Redesigning a nanobody against an archaeal ArsR-type protein

The target was an HTH arsR-type domain-containing protein from Halobacteriales, possibly a single domain of it: MVRDLADDAPELQDVLDALDDPACRRIIMELRDPMTARELADATDIPLSTLYRKLDMLSEASLVDERTEIREDGHHTSRYRITVESVNISLTDDREFDVSIDRPPETTDERLERLWTEVRKET

The starting nanobody, numbered sequentially along its chain, was: QVQLQESGGGLVQTGGSLRLSCKASGRDSYGWARAWSRQAPGKQREFVASISGIGGTTYYSGSVKGRFTVSRDNAKETVYLQMNDLKPEDSAVYYCAANEDADLSDDSDDYDYWGRGTQVTVSS

Predicted starting complex, target first:
């Protein structure tokens, strides 16, 4: 099996810190579908500024990402979604811990957004 | 009440670069949407760029796209504007703005909090 050594692999400690945090776990459990920060704050009863810090922890751990949607009035709304199906922690042949994240299947919209981002990175 | 403080303005020659900073203080504003606008003498304030609070999604006016880059450091509650290939028409007072919601807007009227501004002057 070819292991992806890709640019977006999280650090083990970031994943462990996020999953150890009860607020981060609660946010993960609420994110059945993409939600705005305000919707998440209301659902979790976490103050909005604290919620942003938890979303940042989750994003650093590659467990959540932000998607921006254009509303009919021309404003841009940011929504957060789960980017994890499972977290795998393993011990390598060199006796080092390794973490990998299995992602949910990509939708067509998500595929287009990812390709757009990759084009911007290469230019 | 959040306070926004711009810095990094000054005099620069055409084709030069400047980096503006905007630090938020006074109230916890971690993850707020941030924007830059500018106003030249005798002109209306115009939108320059904005950045979302967590994911770093950016939006630029057509006049600066490709030359300016907005970025942020949430731990420092600071947003930056890197301005490259500056032109005399970029001369203005640059203001930063913020909203408690993370929604982005290219309409200056949608931002509740504003800094005092920093002068950027681009000489021929």

All structures and binding changes here were computed, not measured.

Round 1 changed the nanobody's glycine 31 to leucine, glycine 55 to lysine and leucine 104 to phenylalanine. Predicted binding was greatly reduced relative to the starting design, which remained the reference. The backbones of Gly55 and Leu104 had hydrogen-bonded to the target's Glu66 and His76, respectively. The variant could not be placed reliably, so no single cause could be identified.

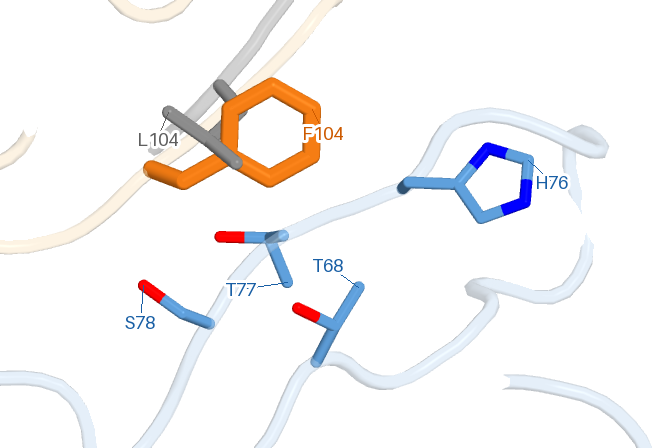
Leucine 104 to phenylalanine near target Thr68, His76, Thr77 and Ser78, with the old side chain gray, the new one orange and target residues blue. Only one of the repeated predictions is pictured each time, with dashes for its possible hydrogen bonds; the discussion ignores those that don't recur across predictions.

Round 2 took tyrosine 30 to aspartate, isoleucine 54 to phenylalanine and tyrosine 59 to asparagine, and was predicted to be strongly deleterious. Tyr30 in CDR1 and Ile54 in CDR2 had rested against the target helix bearing Tyr52 and Asp56, and Tyr59 against target His76. No dependable pose emerged, but aspartate at 30 would replace a hydrogen bond to Asp56 with a like charge.

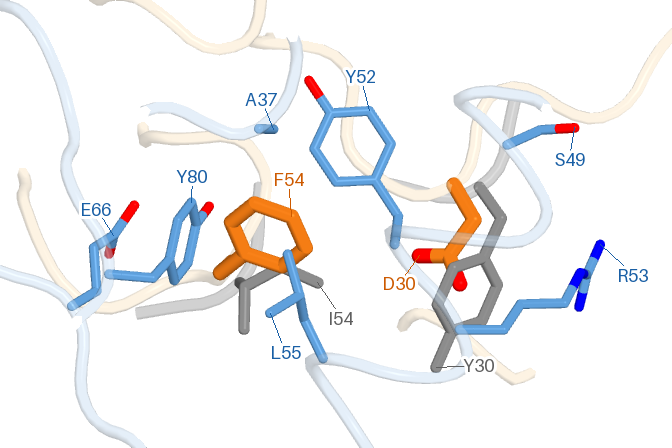
Isoleucine 54 to phenylalanine and tyrosine 30 to aspartate, overlaid on the earlier pose near target Tyr52, Arg53 and Leu55.

In round 3, glycine 55 to tyrosine with glutamate 100 to glycine sharply reduced predicted binding. Gly55 had bonded through its backbone to target Glu66, while Glu100 in CDR3 only grazed target Leu48 and Tyr52. The new complex was too uncertain to explain the loss.

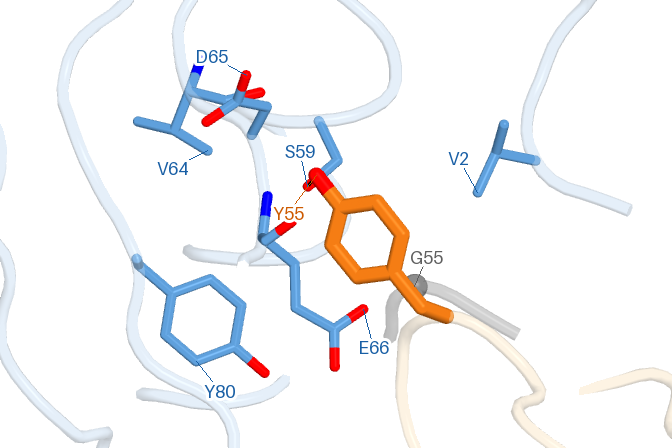
Glycine 55 to tyrosine near target Ser59, Val64, Asp65, Glu66 and Tyr80.

Round 4 combined glycine 31 to tyrosine, threonine 58 to valine and aspartate 110 to leucine. Predicted binding fell steeply. Gly31 and Thr58 had made little or no contact, but Asp110 had hydrogen-bonded to target His75, which a leucine side chain cannot do. Without a trustworthy pose, that explanation remained tentative.

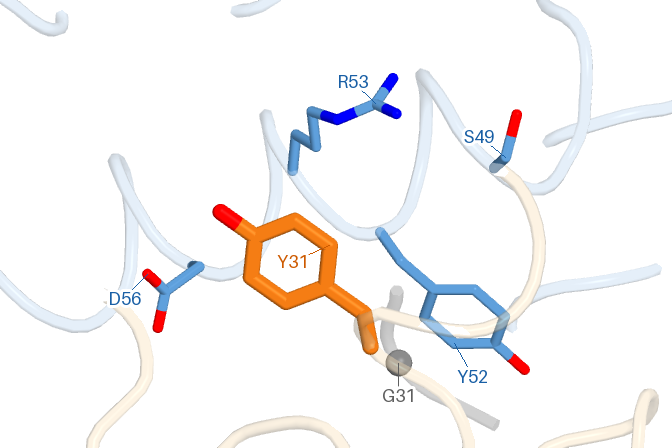
Glycine 31 to tyrosine near target Ser49, Tyr52, Arg53 and Asp56.

Tyrosine 30 to histidine and glycine 56 to histidine, in round 5, were together predicted to be highly deleterious. The variant's placement was unresolved. A smaller ring at 30 may have covered target Tyr52, Arg53 and Asp56 less well, or a side chain at 56 may have disturbed the backbone bond to target Glu66.

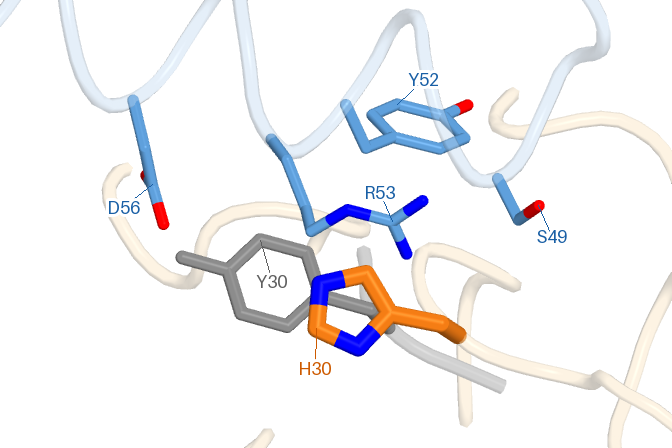
Tyrosine 30 to histidine near target Ser49, Tyr52, Arg53 and Asp56.

Round 6 changed aspartate 28 to histidine, glycine 55 to histidine and aspartate 110 to threonine, and predicted binding was much reduced. No reliable complex was found. The substitutions removed the carboxylates that had paired with target Arg53 and His75, a plausible cost, and also altered the position bonded to target Glu66.

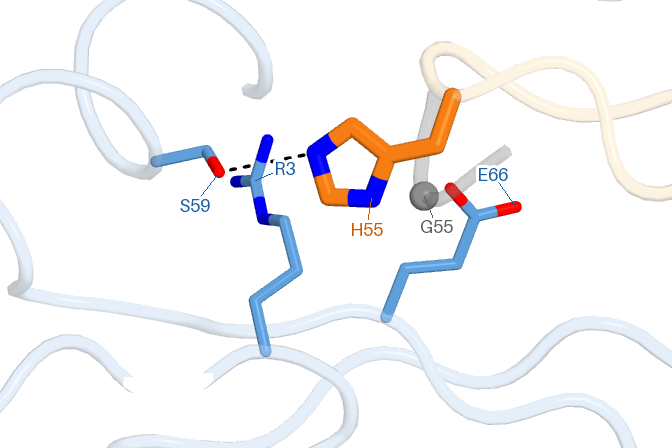
Glycine 55 to histidine near target Arg3, Ser59 and Glu66.

Round 7 changed glutamate 100 to glycine, alanine 102 to tyrosine and aspartate 103 to glycine. Predicted binding was greatly improved, and this design became the reference. The pose shifted. Gly100 now supplied a backbone hydrogen bond to target Tyr52, as Ala102 had before, and Tyr102 lay against target Thr36. Position 103 gave up its salt bridge to target Arg71, and Gly103 only brushed Glu66, Ser78 and Tyr80 on the target's strands.

Nearby, the nanobody's Leu104 switched its backbone pairing from target His76 to Ser78, and Asp101 packed against target Arg38. The bonds from Gly55 to target Glu66 and from Asp110 to target His75 disappeared. Glycine permits backbone angles that other residues resist, so CDR3 may have been freed to settle along the target's strand, though no substitution could be credited alone.

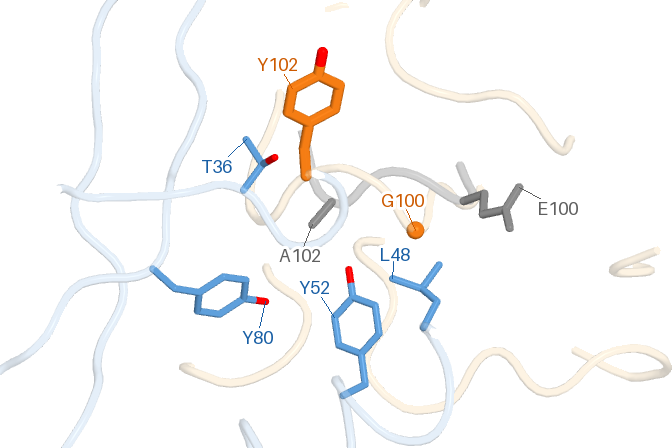
Alanine 102 to tyrosine and glutamate 100 to glycine near target Thr36, Leu48, Tyr52 and Tyr80.

Round 8 tried tyrosine 30 to asparagine, glycine 103 to histidine and aspartate 106 to serine. Against the new reference, predicted binding was far lower. Asp106 had engaged target His75 and His76 through packing and hydrogen bonds. The variant had no credible pose, but serine may have been too short for that role, asparagine lacked the ring at 30, and histidine could have crowded position 103.

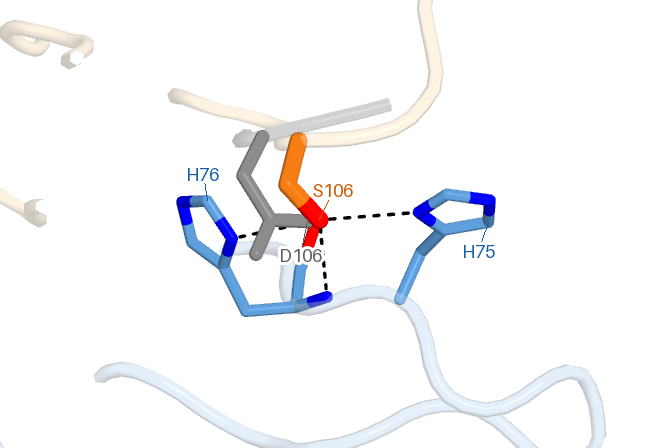
Aspartate 106 to serine near target His75 and His76.

Round 9, with tyrosine 59 to aspartate, glycine 100 to phenylalanine and aspartate 101 to isoleucine, was predicted to be very deleterious. Asp101 had formed a salt bridge with target Arg38, which isoleucine cannot do. Bulk at 100 beside target Tyr52, or loss of the Tyr59 ring from target His76, could also have mattered, but the placement was too doubtful to tell.

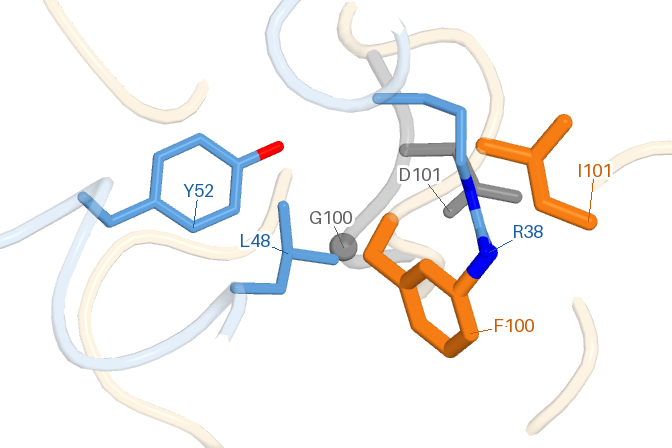
Aspartate 101 to isoleucine and glycine 100 to phenylalanine near target Arg38, Leu48 and Tyr52.

Round 10 changed tyrosine 30 to phenylalanine, aspartate 101 to glutamine and serine 105 to proline. Predicted binding dropped heavily, and no convincing arrangement was found. Phenylalanine lacks the hydroxyl that probably bonded to target Asp56, and glutamine lacks the charge that suited target Arg38. Proline might also have strained the loop beside target His76 and Thr77.

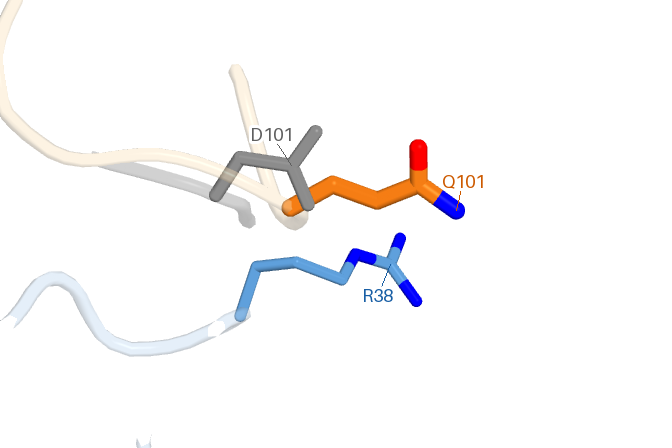
Aspartate 101 to glutamine, overlaid on the earlier pose near target Arg38.

In round 11, tyrosine 30 to asparagine, glycine 31 to serine and glycine 56 to proline left predicted binding greatly reduced. Asn30 lost the tyrosine's hold on the target helix, and neighbouring Asp28 lost its salt bridge to target Arg53. Tyr102 also left target Thr36. Ser31 settled against target Tyr52 and Ser105 against target Thr77, evidently without compensating, while Pro56 made no lasting contact. This suggested that Tyr30 helped anchor CDR1.

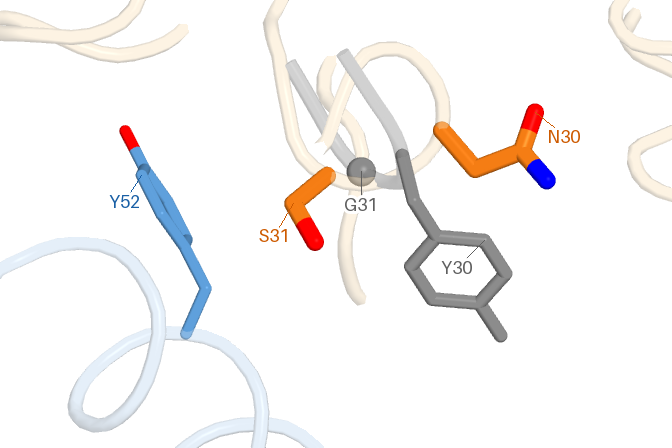
Tyrosine 30 to asparagine and glycine 31 to serine near target Tyr52, with the old binder overlaid on the new pose.

Tryptophan 32 to leucine and aspartate 101 to tyrosine made up round 12, which was predicted to be severely deleterious. The pair removed an aromatic partner of target Tyr52 and the charge facing target Arg38. Either might explain the loss, as the resulting pose was indeterminate.

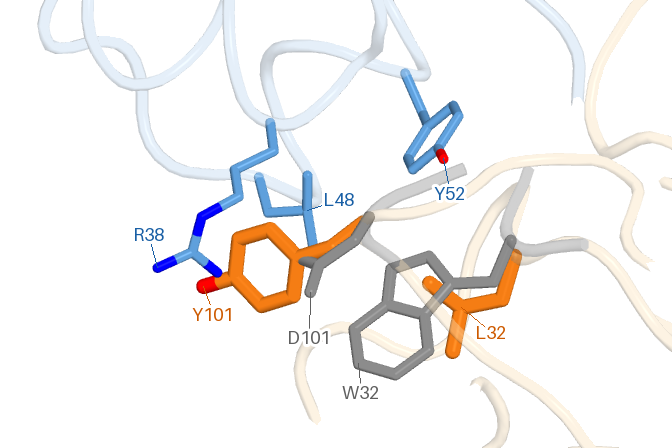
Aspartate 101 to tyrosine and tryptophan 32 to leucine near target Arg38, Leu48 and Tyr52.

Round 13 changed glycine 55 to tyrosine and serine 108 to leucine. The pair was predicted to be beneficial and was carried forward in the new reference. Where Gly55 had merely skimmed target Glu66, Tyr55 spread across Ser59, Val64, Asp65, Glu66 and Tyr80 and hydrogen-bonded to the backbone of Val64 and Asp65. The nanobody's Thr57 gained a bond to target Glu66, while Ile54 lost contact with target Tyr80.

Position 108 had no persistent contact either way, making Tyr55 the likelier, though not isolated, source of the gain. The same tyrosine had accompanied a large predicted loss in round 3. Its value may therefore have depended on the shifted pose, in which Gly55 no longer bonded to target Glu66.

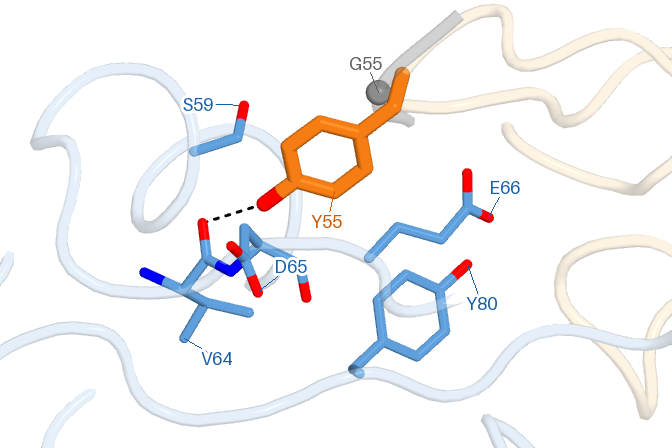
Glycine 55 to tyrosine near target Ser59, Val64, Asp65, Glu66 and Tyr80.

Round 14 took tyrosine 55 to histidine, leucine 104 to isoleucine and aspartate 110 to lysine, and predicted binding was much reduced. His55 bonded to target Ser59 but no longer reached Val64 or bonded to the strand's backbone. Ile104 kept the backbone bonds to target Ser78. Lysine reversed the charge at 110, abolishing a salt bridge that Asp110 had by then formed with target Arg71. Tyr102, Ile54 and Thr57 also lost contacts, so the damage was probably shared.

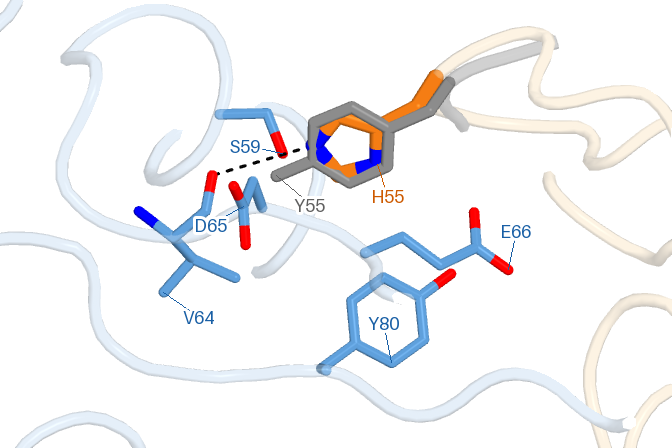
Tyrosine 55 to histidine near target Ser59, Val64, Asp65, Glu66 and Tyr80.

Round 15 combined glycine 31 to leucine, glycine 103 to aspartate and aspartate 107 to glycine. It was predicted to be strongly deleterious. The variant could not be positioned with confidence, but glycine removed the salt bridge from Asp107 to target Arg71. Restoring aspartate at 103 might also have put a negative charge near target Glu66 in the shifted pose.

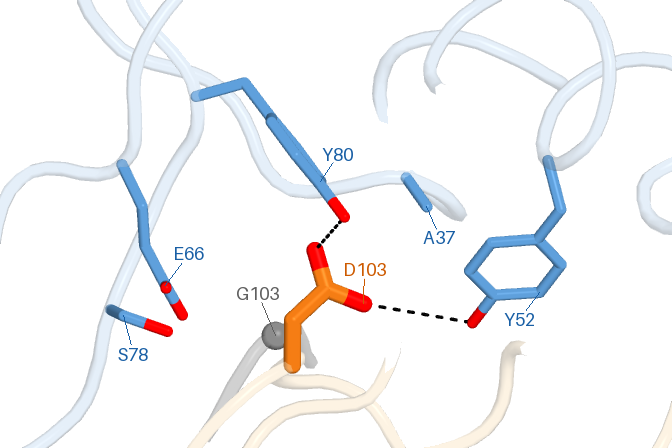
Glycine 103 to aspartate near target Tyr52, Glu66, Ser78 and Tyr80.

In round 16, tyrosine 55 to tryptophan with aspartate 106 to glutamate reduced predicted binding, and the reference was kept. Trp55 covered the same target residues but lost the bonds to the Val64 and Asp65 backbone, presumably for want of a hydroxyl. The longer Glu106 lost its hydrogen bond to target His75 and its backbone-to-backbone pairing with His76. Asp101 also lost backbone bonds, and new bonds from Tyr102 and Asp107 apparently did not make up the difference.

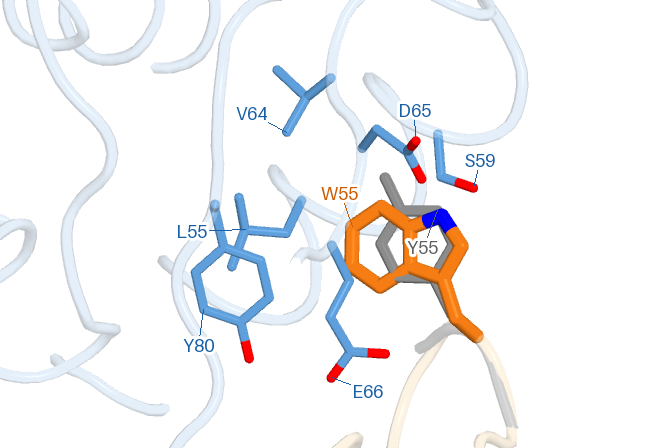
Tyrosine 55 to tryptophan near target Ser59, Val64, Asp65, Glu66 and Tyr80.

The best design came from round 13 and carried Tyr55, Gly100, Tyr102, Gly103 and Leu108. Its predicted binding was greatly improved over the start, with moderate confidence in the modelled interface. Its sequence was: QVQLQESGGGLVQTGGSLRLSCKASGRDSYGWARAWSRQAPGKQREFVASISGIYGTTYYSGSVKGRFTVSRDNAKETVYLQMNDLKPEDSAVYYCAANGDYGLSDDLDDYDYWGRGTQVTVSS

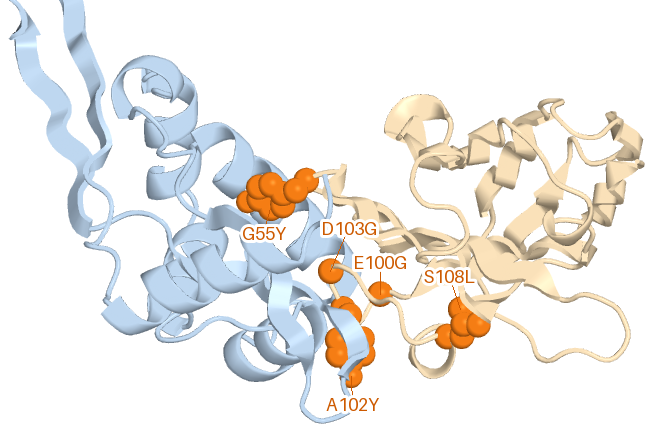
The final complex, with the target pale blue, the binder pale orange and side chains differing from the start as orange spheres.

For this target, the predictions favored nanobody Tyr30, Trp32 and Ile54 against the helix around target Tyr52, and at 55 a tyrosine, whose ring and hydroxyl suited the neighbouring strand. They favored aspartates at 28 and 101 facing target Arg53 and Arg38, at 107 and 110 facing Arg71, and at 106 beside His75 and His76. In CDR3, glycines at 100 and 103 flanking Tyr102 went with backbone pairing between Leu104 and target Ser78. Because substitutions always came in groups, each preference remained an inference. The predictions argued against removing those negative charges, replacing Tyr30, enlarging the CDR3 glycines, or exchanging Tyr55 for a ring without a hydroxyl.